# Side-chain replacements in a nanobody against ribosomal protein uS15

The nanobody covers a largely helical surface of the bacterial small ribosomal subunit protein uS15. The site takes in the N-terminal helix and the loop after it, one face of the next helix, and the end of the C-terminal helix, and it mixes charged and amide side chains with a nonpolar patch.

Target sequence: MPITKEEKQNYVEQFGKDANDSGAPEVQVAILTHRIRELTNHVKDHKKDHHTRRGLVQLVSKRKKMLKYIMRTNAESYVNLVKELSIRG

Starting nanobody: EVQLVESGGGLVQAGGSLRLFCAASGFTLDLLRMAWLRQAPGKRREWVATISSSGDAYYADSVKDRFTISRDNAKNTVSLQMNSLKPEDTAIYFCARQLRYFSGFPPPNFKYWGQGTQVTVSS

The predicted pose of the binder on its target:
């Protein structure tokens, strides 16, 4: 499930403050969301792949921690990000 | 390897409808803003519609209430339903990835232009 360098750059350009804002927490949430959605689709077709399911749970937990950080430091950014990414939690 | 391919264009009489499709390969549309633009003969390329990653849609005044942009993230496609077509809608239609503004000064930027699909609306 490796995200490509070009896909990461797309998310920097979409969710960062500029094309060089690769470390932005909003960008990291976008990268995690990409991976979560890929793994979610995978486990729908491969319900017995318990290793992938464990990885998915870990990514969701990491994203929740990042979102809590964004909410504490920039609540307006948090609201816009969860709306743009269609995150329900 | 990144490619956007438009299709669905054709010749239609005024008042008619067409549905355009944009297929992406080499990247996932899922979290990205996507747009349709058009270029009429002798004119500059103009923005038509944008769809956000969450499905929110925005339209140029000239096409509002007649065109509908939508996305199908499972098929990695964007589409444009065009109703009540007018001769003024005659153009080559392009799909593109729209970059987000963060400073408020640069205009919206677009990447990954396809070859376009011709829409011709006869009177």
């Amino acid at each position: 499930m490796p995200i490509t360098k070009e896909e990461k750059q797309n998310y920097v350009e979409q969710f960062g403050k500029d094309a060089n804002d690769s470390g932005a927490p909003e960008v990291q949430v976008a990268i995690l969301t990409h991976r979560i959605r890929e793994l979610t689709n995978h486990v729908k077709d491969h319900k017995k792949d318990h290793h992938t399911r464990r990885g998915l749970v870990q990514l969701v937990s990491k994203r929740k921690k990042m979102l809590k950080y964004i909410m504490r430091t920039n609540a307006e950014s948090y609201v816009n990000l969860v709306k743009e990414l269609s995150i329900r939690g | 390897e990144v490619q956007l391919v438009e299709s669905g264009g054709g010749l239609v009489q005024a008042g008619g409808s067409l549905r355009l499709f944009c297929a992406a390969s080499g990247f996932t549309l899922d979290l990205l803003r996507m747009a349709w633009l058009r270029q009429a003969p002798g004119k500059r390329r103009e923005w038509v519609a944008t769809i956000s990653s969450s499905g929110d849609a925005y339209y140029a005044d000239s096409v509002k209430d007649r065109f509908t942009i939508s996305r199908d993230n499972a098929k990695n496609t964007v589409s444009l339903q065009m109703n009540s077509l007018k001769p003024e809608d005659t153009a080559i239609y392009f799909c593109a990835r729209q970059l987000r503004y963060f400073s408020g000064f640069p205009p919206p930027n677009f990447k990954y232009w396809g070859q376009g699909t011709q829409v011709t609306v006869s009177s």

All structures and outcomes here are computed, so experiments might show different effects on binding. Residues are numbered sequentially along each chain, not by an antibody scheme, and belong to the nanobody unless assigned to the target. Each step is made from, and compared with, the baseline, meaning the best design so far.

## Phenylalanine 102 to tyrosine

Replacing phenylalanine 102 with tyrosine in CDR3 leaves the score about the same. Phe102 rests against target Glu13, whereas the tyrosine lies on target Gly16 and Lys17 and hydrogen bonds to the target backbone at Phe15 and Gly16. These polar contacts bring no evident advantage, and phenylalanine stays.

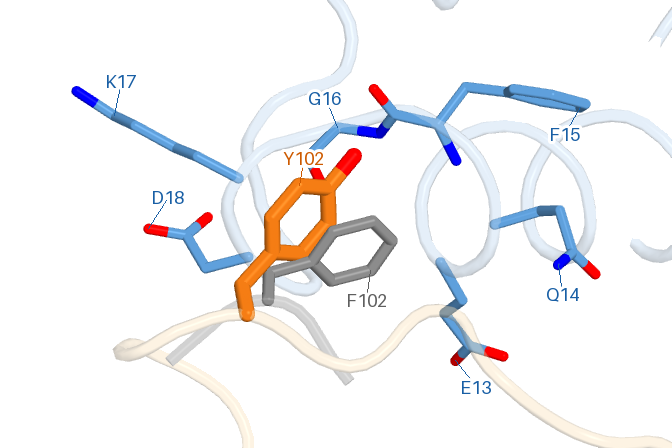
Phenylalanine 102 to tyrosine beside target Glu13 through Asp18, with the old side chain gray, the new one orange and target residues blue. Each close-up shows one of several predicted models, with close polar atoms joined by dashes; the discussion ignores those that don't recur across predictions.

## Arginine 100 to leucine

Arginine 100 to leucine, also in CDR3, is inferior by the score. Arg100 lies against target Gln14, but the leucine cannot be placed reliably. A purely nonpolar side chain may be a poor match for this polar helix end. The baseline keeps arginine.

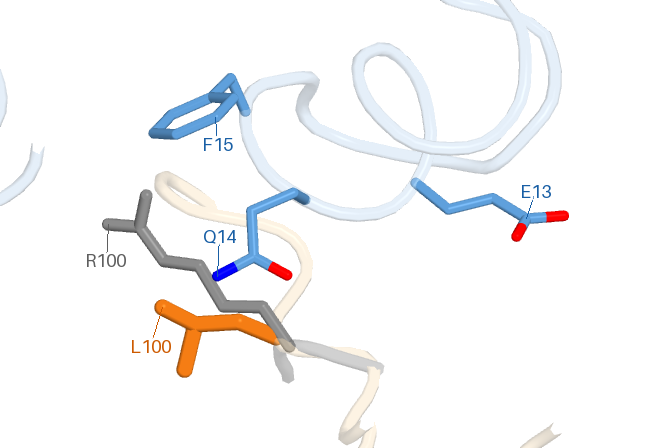
Arginine 100 to leucine near target Glu13, Gln14 and Phe15.

## Serine 54 to glycine

In CDR2, serine 54 to glycine scores about level with the baseline. Serine's packing against target Glu84 gives way to hydrogen bonds from the glycine backbone to target Glu84 and Ser86, while Arg33 gains packing on that same glutamate. The exchange appears even and is not retained.

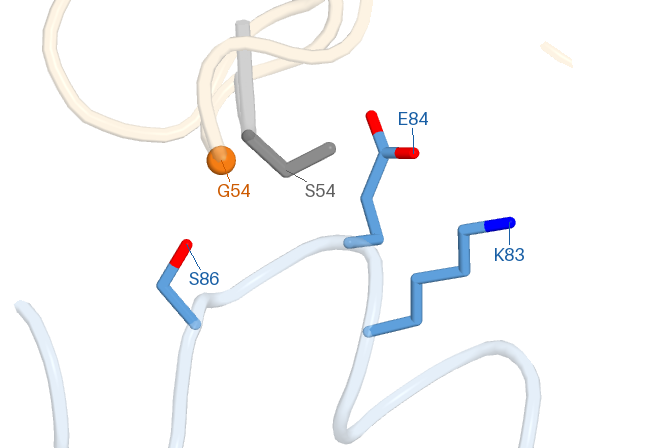
Serine 54 to glycine near target Lys83, Glu84 and Ser86.

## Serine 54 to asparagine

Serine 54 to asparagine is superior by the score. Where serine leans on target Glu84, asparagine hydrogen bonds to the backbone of target Lys83. Carbonyls at the end of a helix often lack partners, and the longer amide side chain plausibly reaches one. Asn54 enters the baseline.

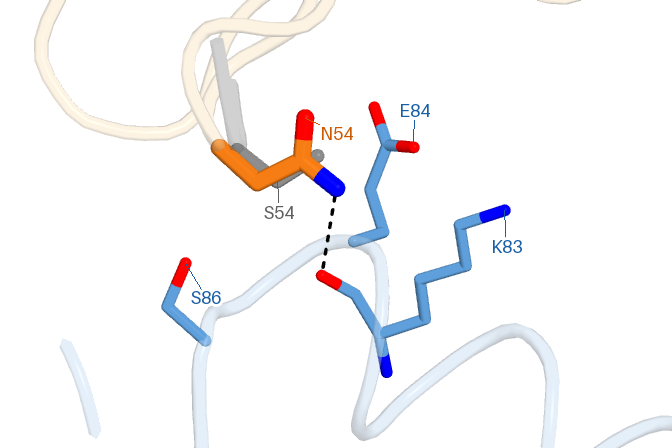
Serine 54 to asparagine near target Lys83, Glu84 and Ser86.

## Phenylalanines 102 and 105 to tyrosine

Changing both phenylalanine 102 and phenylalanine 105 to tyrosine makes no clear difference to the score. In this baseline Phe102 touches target Asp18. Tyr102 spreads over target Glu13, Lys17 and Asp18 and hydrogen bonds to the backbone of that glutamate. Neither ring at position 105 keeps steady contact with the target, and both phenylalanines remain.

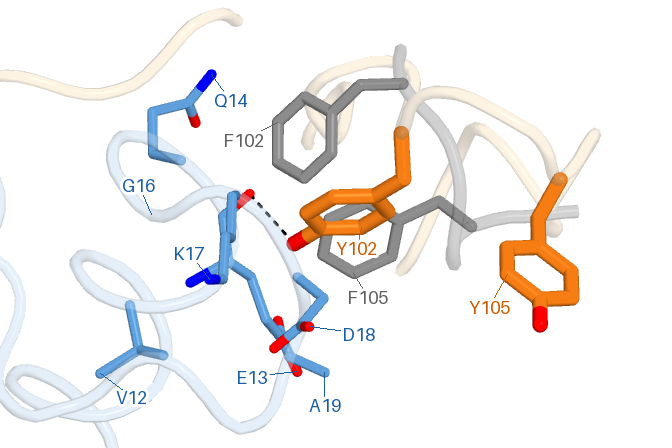
Phenylalanines 102 and 105 to tyrosine, with target residues including Glu13, Lys17 and Asp18.

## Leucine 32 to threonine

By the score, leucine 32 to threonine in CDR1 is inferior. Leucine fits against target Asn10, Tyr11 and Gln14, while the shorter threonine only grazes Gln14. The nanobody shifts, forming hydrogen bonds elsewhere but losing the contacts of Arg33 with target Gln14 and the salt bridge from Arg97 to target Glu13. Leu32 probably helps seat the loop on the helix, and it stays.

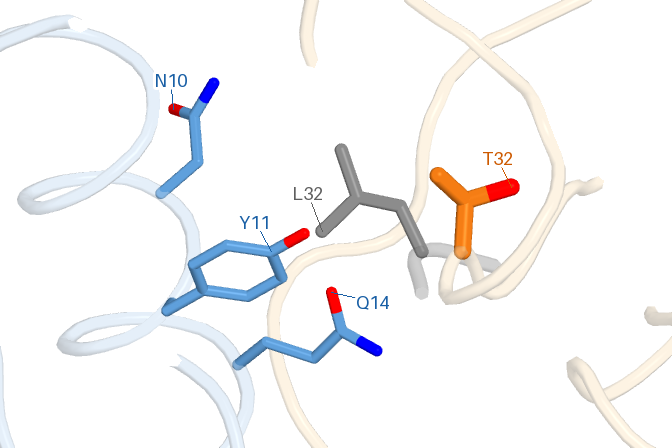
Leucine 32 to threonine near target Asn10, Tyr11 and Gln14.

## Aspartate 30 to glutamate and serine 52 to arginine

Together, aspartate 30 to glutamate and serine 52 to arginine are superior by the score. Either acid at position 30 in CDR1 pairs with target Arg37. In CDR2, Ser52 scarcely reaches target Glu84, whereas Arg52 forms a salt bridge with it. That added reach is a possible cause, but the step does not separate the replacements. Both are carried forward.

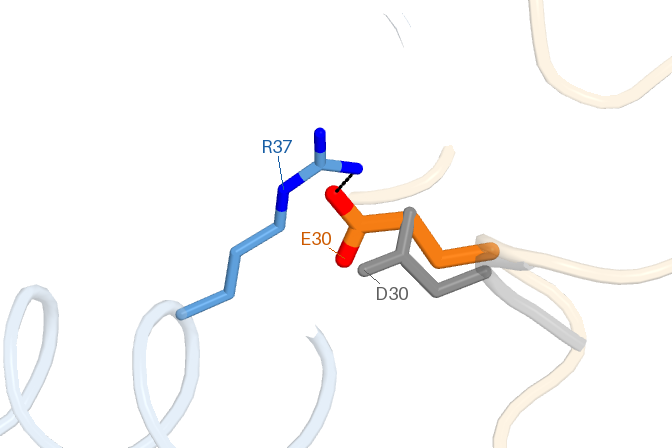
Aspartate 30 to glutamate beside target Arg37.

## Tyrosine 112 to glutamate

Tyrosine 112 to glutamate in CDR3 gives a design that is inferior by the score. The tyrosine hydrogen bonds to target Glu6 and Asn10 and rests on the latter. Glutamate holds no lasting contact, perhaps because target Glu6 repels it. Some contacts form elsewhere, but Thr28 loses its bond to target Glu7 and Leu32 its packing on target Asn10. Tyr112 is kept.

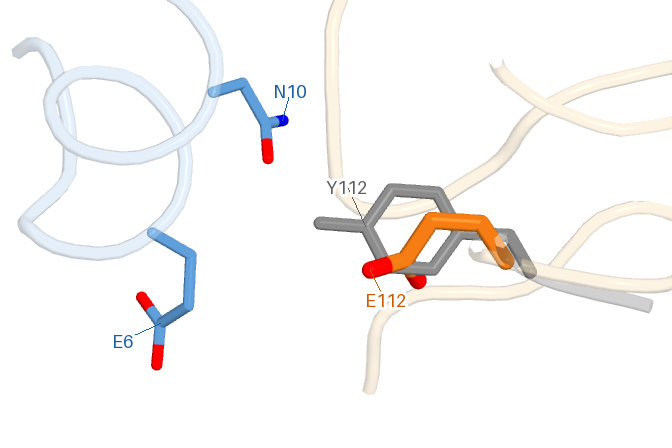
Tyrosine 112 to glutamate near target Glu6 and Asn10.

## Glutamine 98 to asparagine

The score is essentially unchanged by glutamine 98 to asparagine in CDR3. Both amides merely brush target Gln14, so shortening the side chain gives up little. Contacts gained and lost elsewhere seem to balance, and the baseline stands.

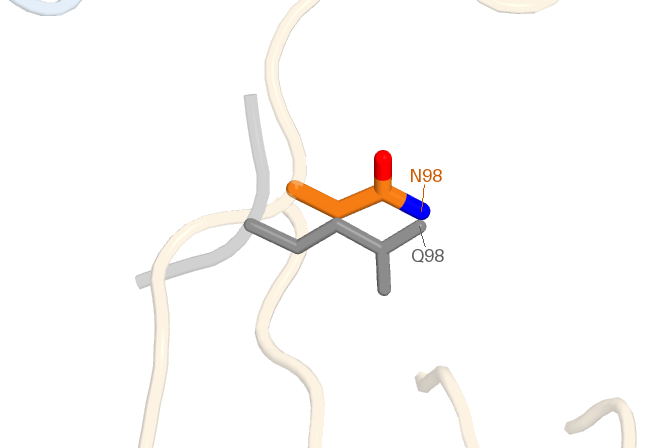
Glutamine 98 to asparagine, with no target residue close enough to be drawn.

## Glutamate 30 to histidine and arginine 100 to phenylalanine

Combining glutamate 30 to histidine with arginine 100 to phenylalanine is far inferior by the score. His30 gives up the salt bridge to target Arg37. Arg100 here lies on target Gln14 and hydrogen bonds to the target backbone at Phe15 and Gly16, while phenylalanine, with no side-chain donor, only skims this stretch. Either loss could account for the result, and neither replacement is kept.

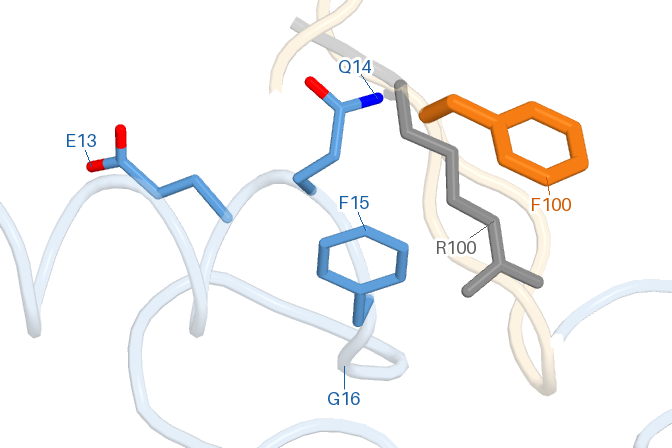
Arginine 100 to phenylalanine near target Glu13 through Gly16.

## Arginine 97 to histidine

Arginine 97 to histidine in CDR3 proves superior by the score. Both residues sit against target Asn10, but histidine trades a salt bridge with target Glu13 for a hydrogen bond to target Gln14. Backbone hydrogen bonds also appear from Leu31 to target Gln14 and from Arg100 to target Glu13, although Leu32, Arg33 and Tyr112 lose some contact. The compact ring may let the loops settle more favorably on the helix. His97 joins the baseline.

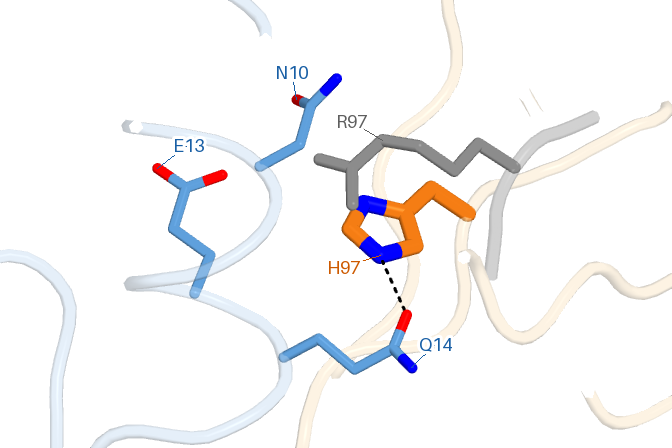
Arginine 97 to histidine near target Asn10, Glu13 and Gln14.

## Leucine 32 to arginine

With leucine 32 changed to arginine, the design is far inferior by the score. Leucine's packing against target Asn10 and Tyr11 gives way to an arginine of uncertain position. A long, charged side chain is presumably hard to accommodate here, and Leu32 remains.

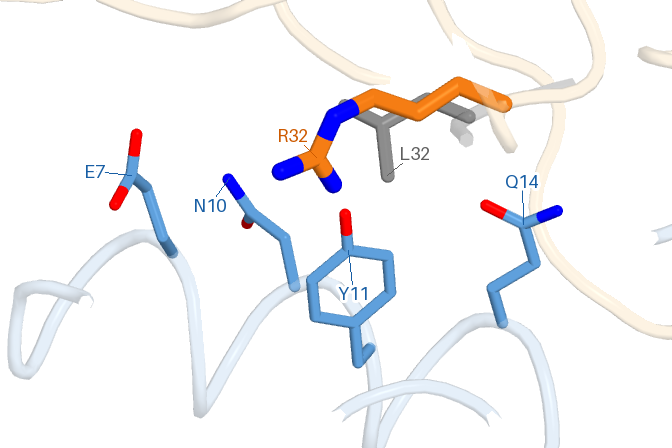
Leucine 32 to arginine near target Glu7, Asn10, Tyr11 and Gln14.

## Serine 53 to arginine

Serine 53 to arginine in CDR2 is far inferior by the score. Serine makes only glancing contact with target Glu84 and Leu85, and no dependable placement emerges for arginine. Lack of room could outweigh any attraction to the nearby acid, though the contacts do not establish this. Serine is retained.

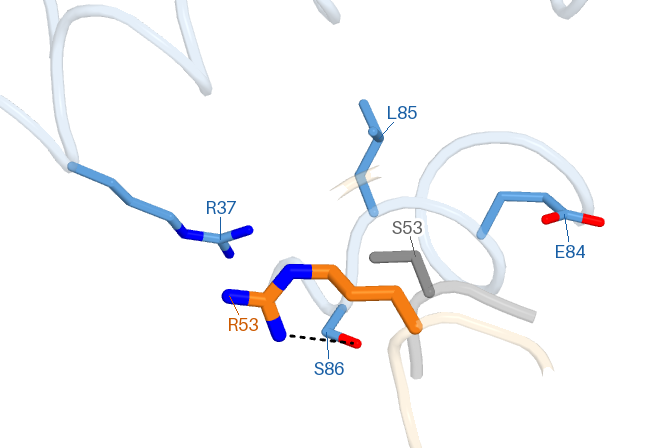
Serine 53 to arginine near target Arg37, Glu84, Leu85 and Ser86.

## Arginine 52 to tyrosine

By the score, arginine 52 to tyrosine is superior. Tyrosine keeps the packing against target Glu84 but forgoes the salt bridge, and Arg33 regains its packing on target Gln14. Because Arg33 also pairs with target Glu84, a broad ring may serve better here than another positive charge. Tyr52 is carried forward.

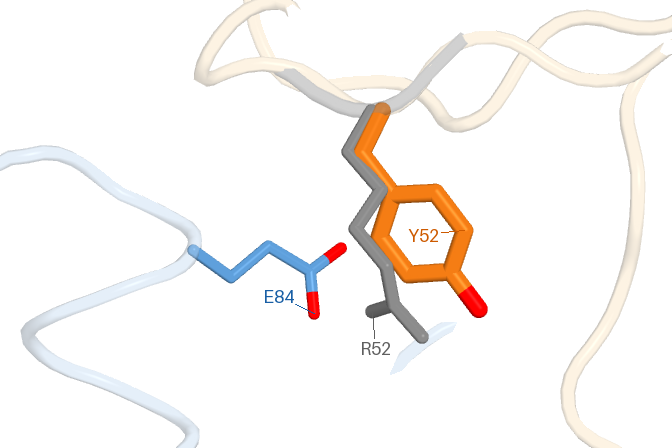
Arginine 52 to tyrosine beside target Glu84.

## Glutamate 30 to aspartate and leucine 32 to asparagine

Glutamate 30 to aspartate with leucine 32 to asparagine is far inferior by the score. Asp30 preserves the salt bridge to target Arg37, but Asn32 hardly meets target Asn10 and Tyr11, which leucine covers. Thr28, Arg100 and Phe102 lose contacts as Ser53 and Tyr112 gain them. The earlier replacements of Leu32 make its loss the likelier cause, although this step does not isolate it. The baseline is unchanged.

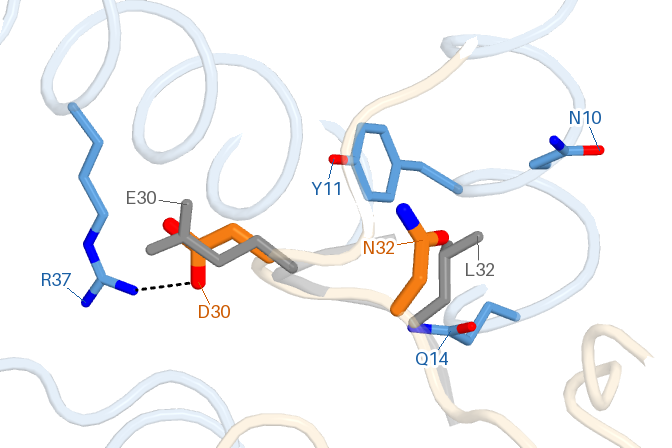
Leucine 32 to asparagine and glutamate 30 to aspartate, with target Asn10, Tyr11, Gln14 and Arg37.

## Arginine 100 to histidine

Arginine 100 to histidine is comparable to the baseline by the score. Histidine keeps the backbone hydrogen bond with target Glu13 and lies on target Gln14, giving up arginine's contacts with target Phe15, Gly16 and Lys17. Those contacts therefore seem dispensable, at least when the side chain remains polar. Arg100 stays.

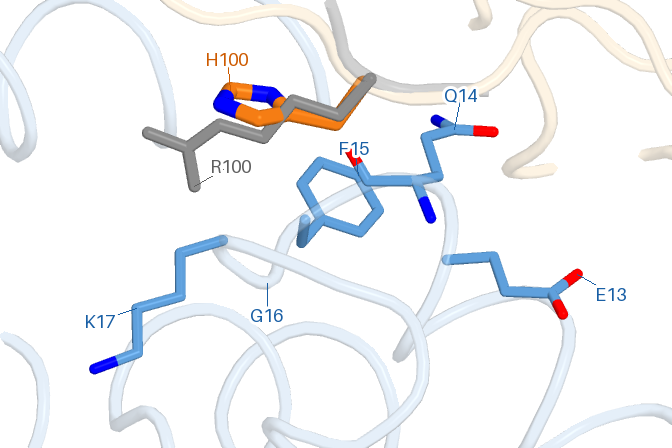
Arginine 100 to histidine near target Glu13 through Lys17.

## Tyrosine 52 to histidine and leucine 99 to serine

The pairing of tyrosine 52 to histidine and leucine 99 to serine is inferior by the score. The smaller ring at 52 barely reaches target Glu84, while Ser99 in CDR3 still touches target Glu13, as leucine does. Phe102 leaves target Lys17, and Tyr112 gains contact with target Asn10. Reduced packing surface at either position may be responsible, and neither replacement is adopted.

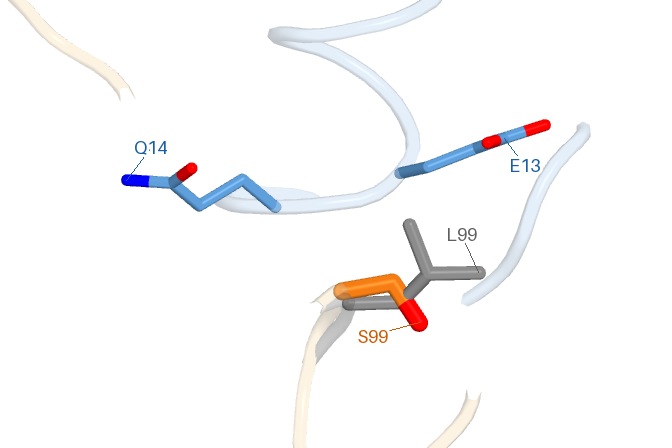
Leucine 99 to serine near target Glu13 and Gln14.

## Leucine 31 to tyrosine

Leucine 31 to tyrosine in CDR1 is far inferior by the score. Both residues nestle among target Tyr11, Thr33, His34 and Leu85 and bond through the backbone to target Gln14, so the local contacts do not explain the result. The larger ring may disturb neighboring segments, since Thr28 and Asn54 lose hydrogen bonds, though Ser53 gains a bond. Leucine is kept.

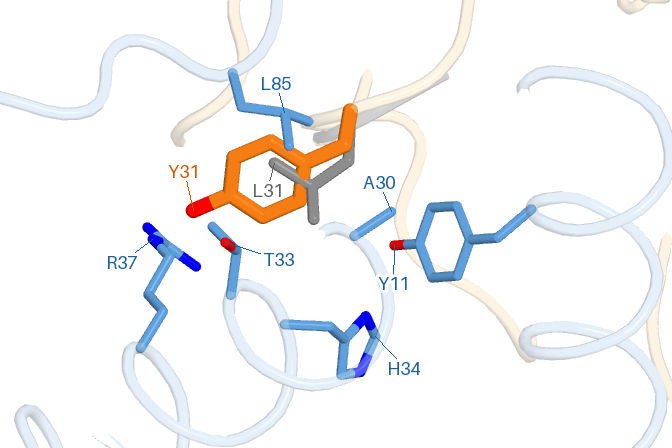
Leucine 31 to tyrosine among target residues including Tyr11, Thr33, His34 and Leu85.

## Aspartate 56 to tyrosine

Aspartate 56 to tyrosine in CDR2 leaves the score much as it is. Aspartate only brushes target Lys83, and tyrosine finds no stable partner. Some contacts rearrange elsewhere, but the position appears peripheral, and Asp56 remains.

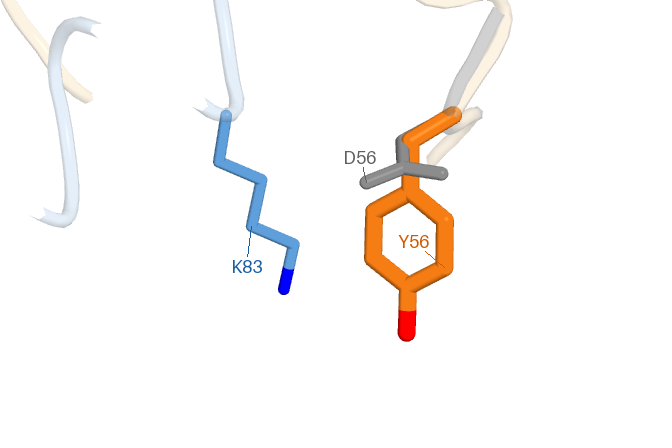
Aspartate 56 to tyrosine near target Lys83.

## The final design and what the target favors

The best design carries aspartate 30 to glutamate, serine 52 to tyrosine, serine 54 to asparagine and arginine 97 to histidine. It is far superior to the start by the score, and its interface is predicted with confidence.

Final nanobody: EVQLVESGGGLVQAGGSLRLFCAASGFTLELLRMAWLRQAPGKRREWVATIYSNGDAYYADSVKDRFTISRDNAKNTVSLQMNSLKPEDTAIYFCAHQLRYFSGFPPPNFKYWGQGTQVTVSS

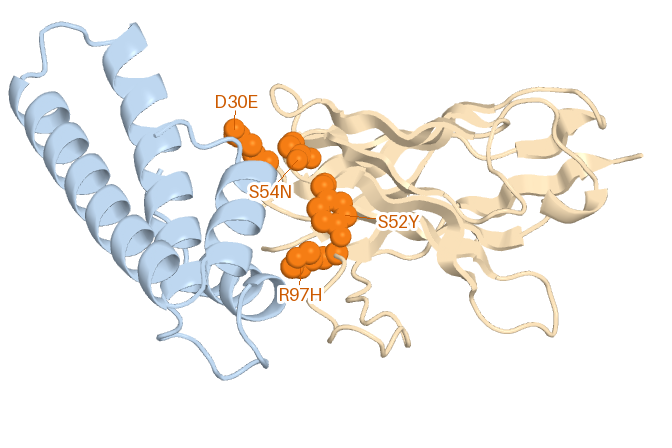
The final complex, with the target pale blue, the nanobody pale orange and side chains that differ from the start as orange spheres.

The predictions favor leucines at the center of the interface, with Leu31 on the patch formed by target Tyr11, Thr33, His34 and Leu85, and Leu32 against target Asn10 and Tyr11. Complementary charges surround them: an acid at 30 meets target Arg37, while Arg33 and Lys111, neither of which is varied, meet target Glu84 and Glu13, respectively.

At the end of the target's C-terminal helix, the preferred residues are tyrosine at 52, a small serine at 53 and an asparagine at 54 that reaches the backbone. Along its N-terminal helix, they are histidine at 97, a polar arginine or histidine at 100, and tyrosine over glutamate at 112. Positions 56, 98, 102 and 105 tolerate the replacements tried.

The predictions argue against a bulky ring at 31, polar or charged side chains at 32, arginine at 53 and nonpolar residues at 100. Nor do they reward every salt bridge, since at both 52 and 97 a ring that packs on the target is preferred to an arginine paired with one of its acids.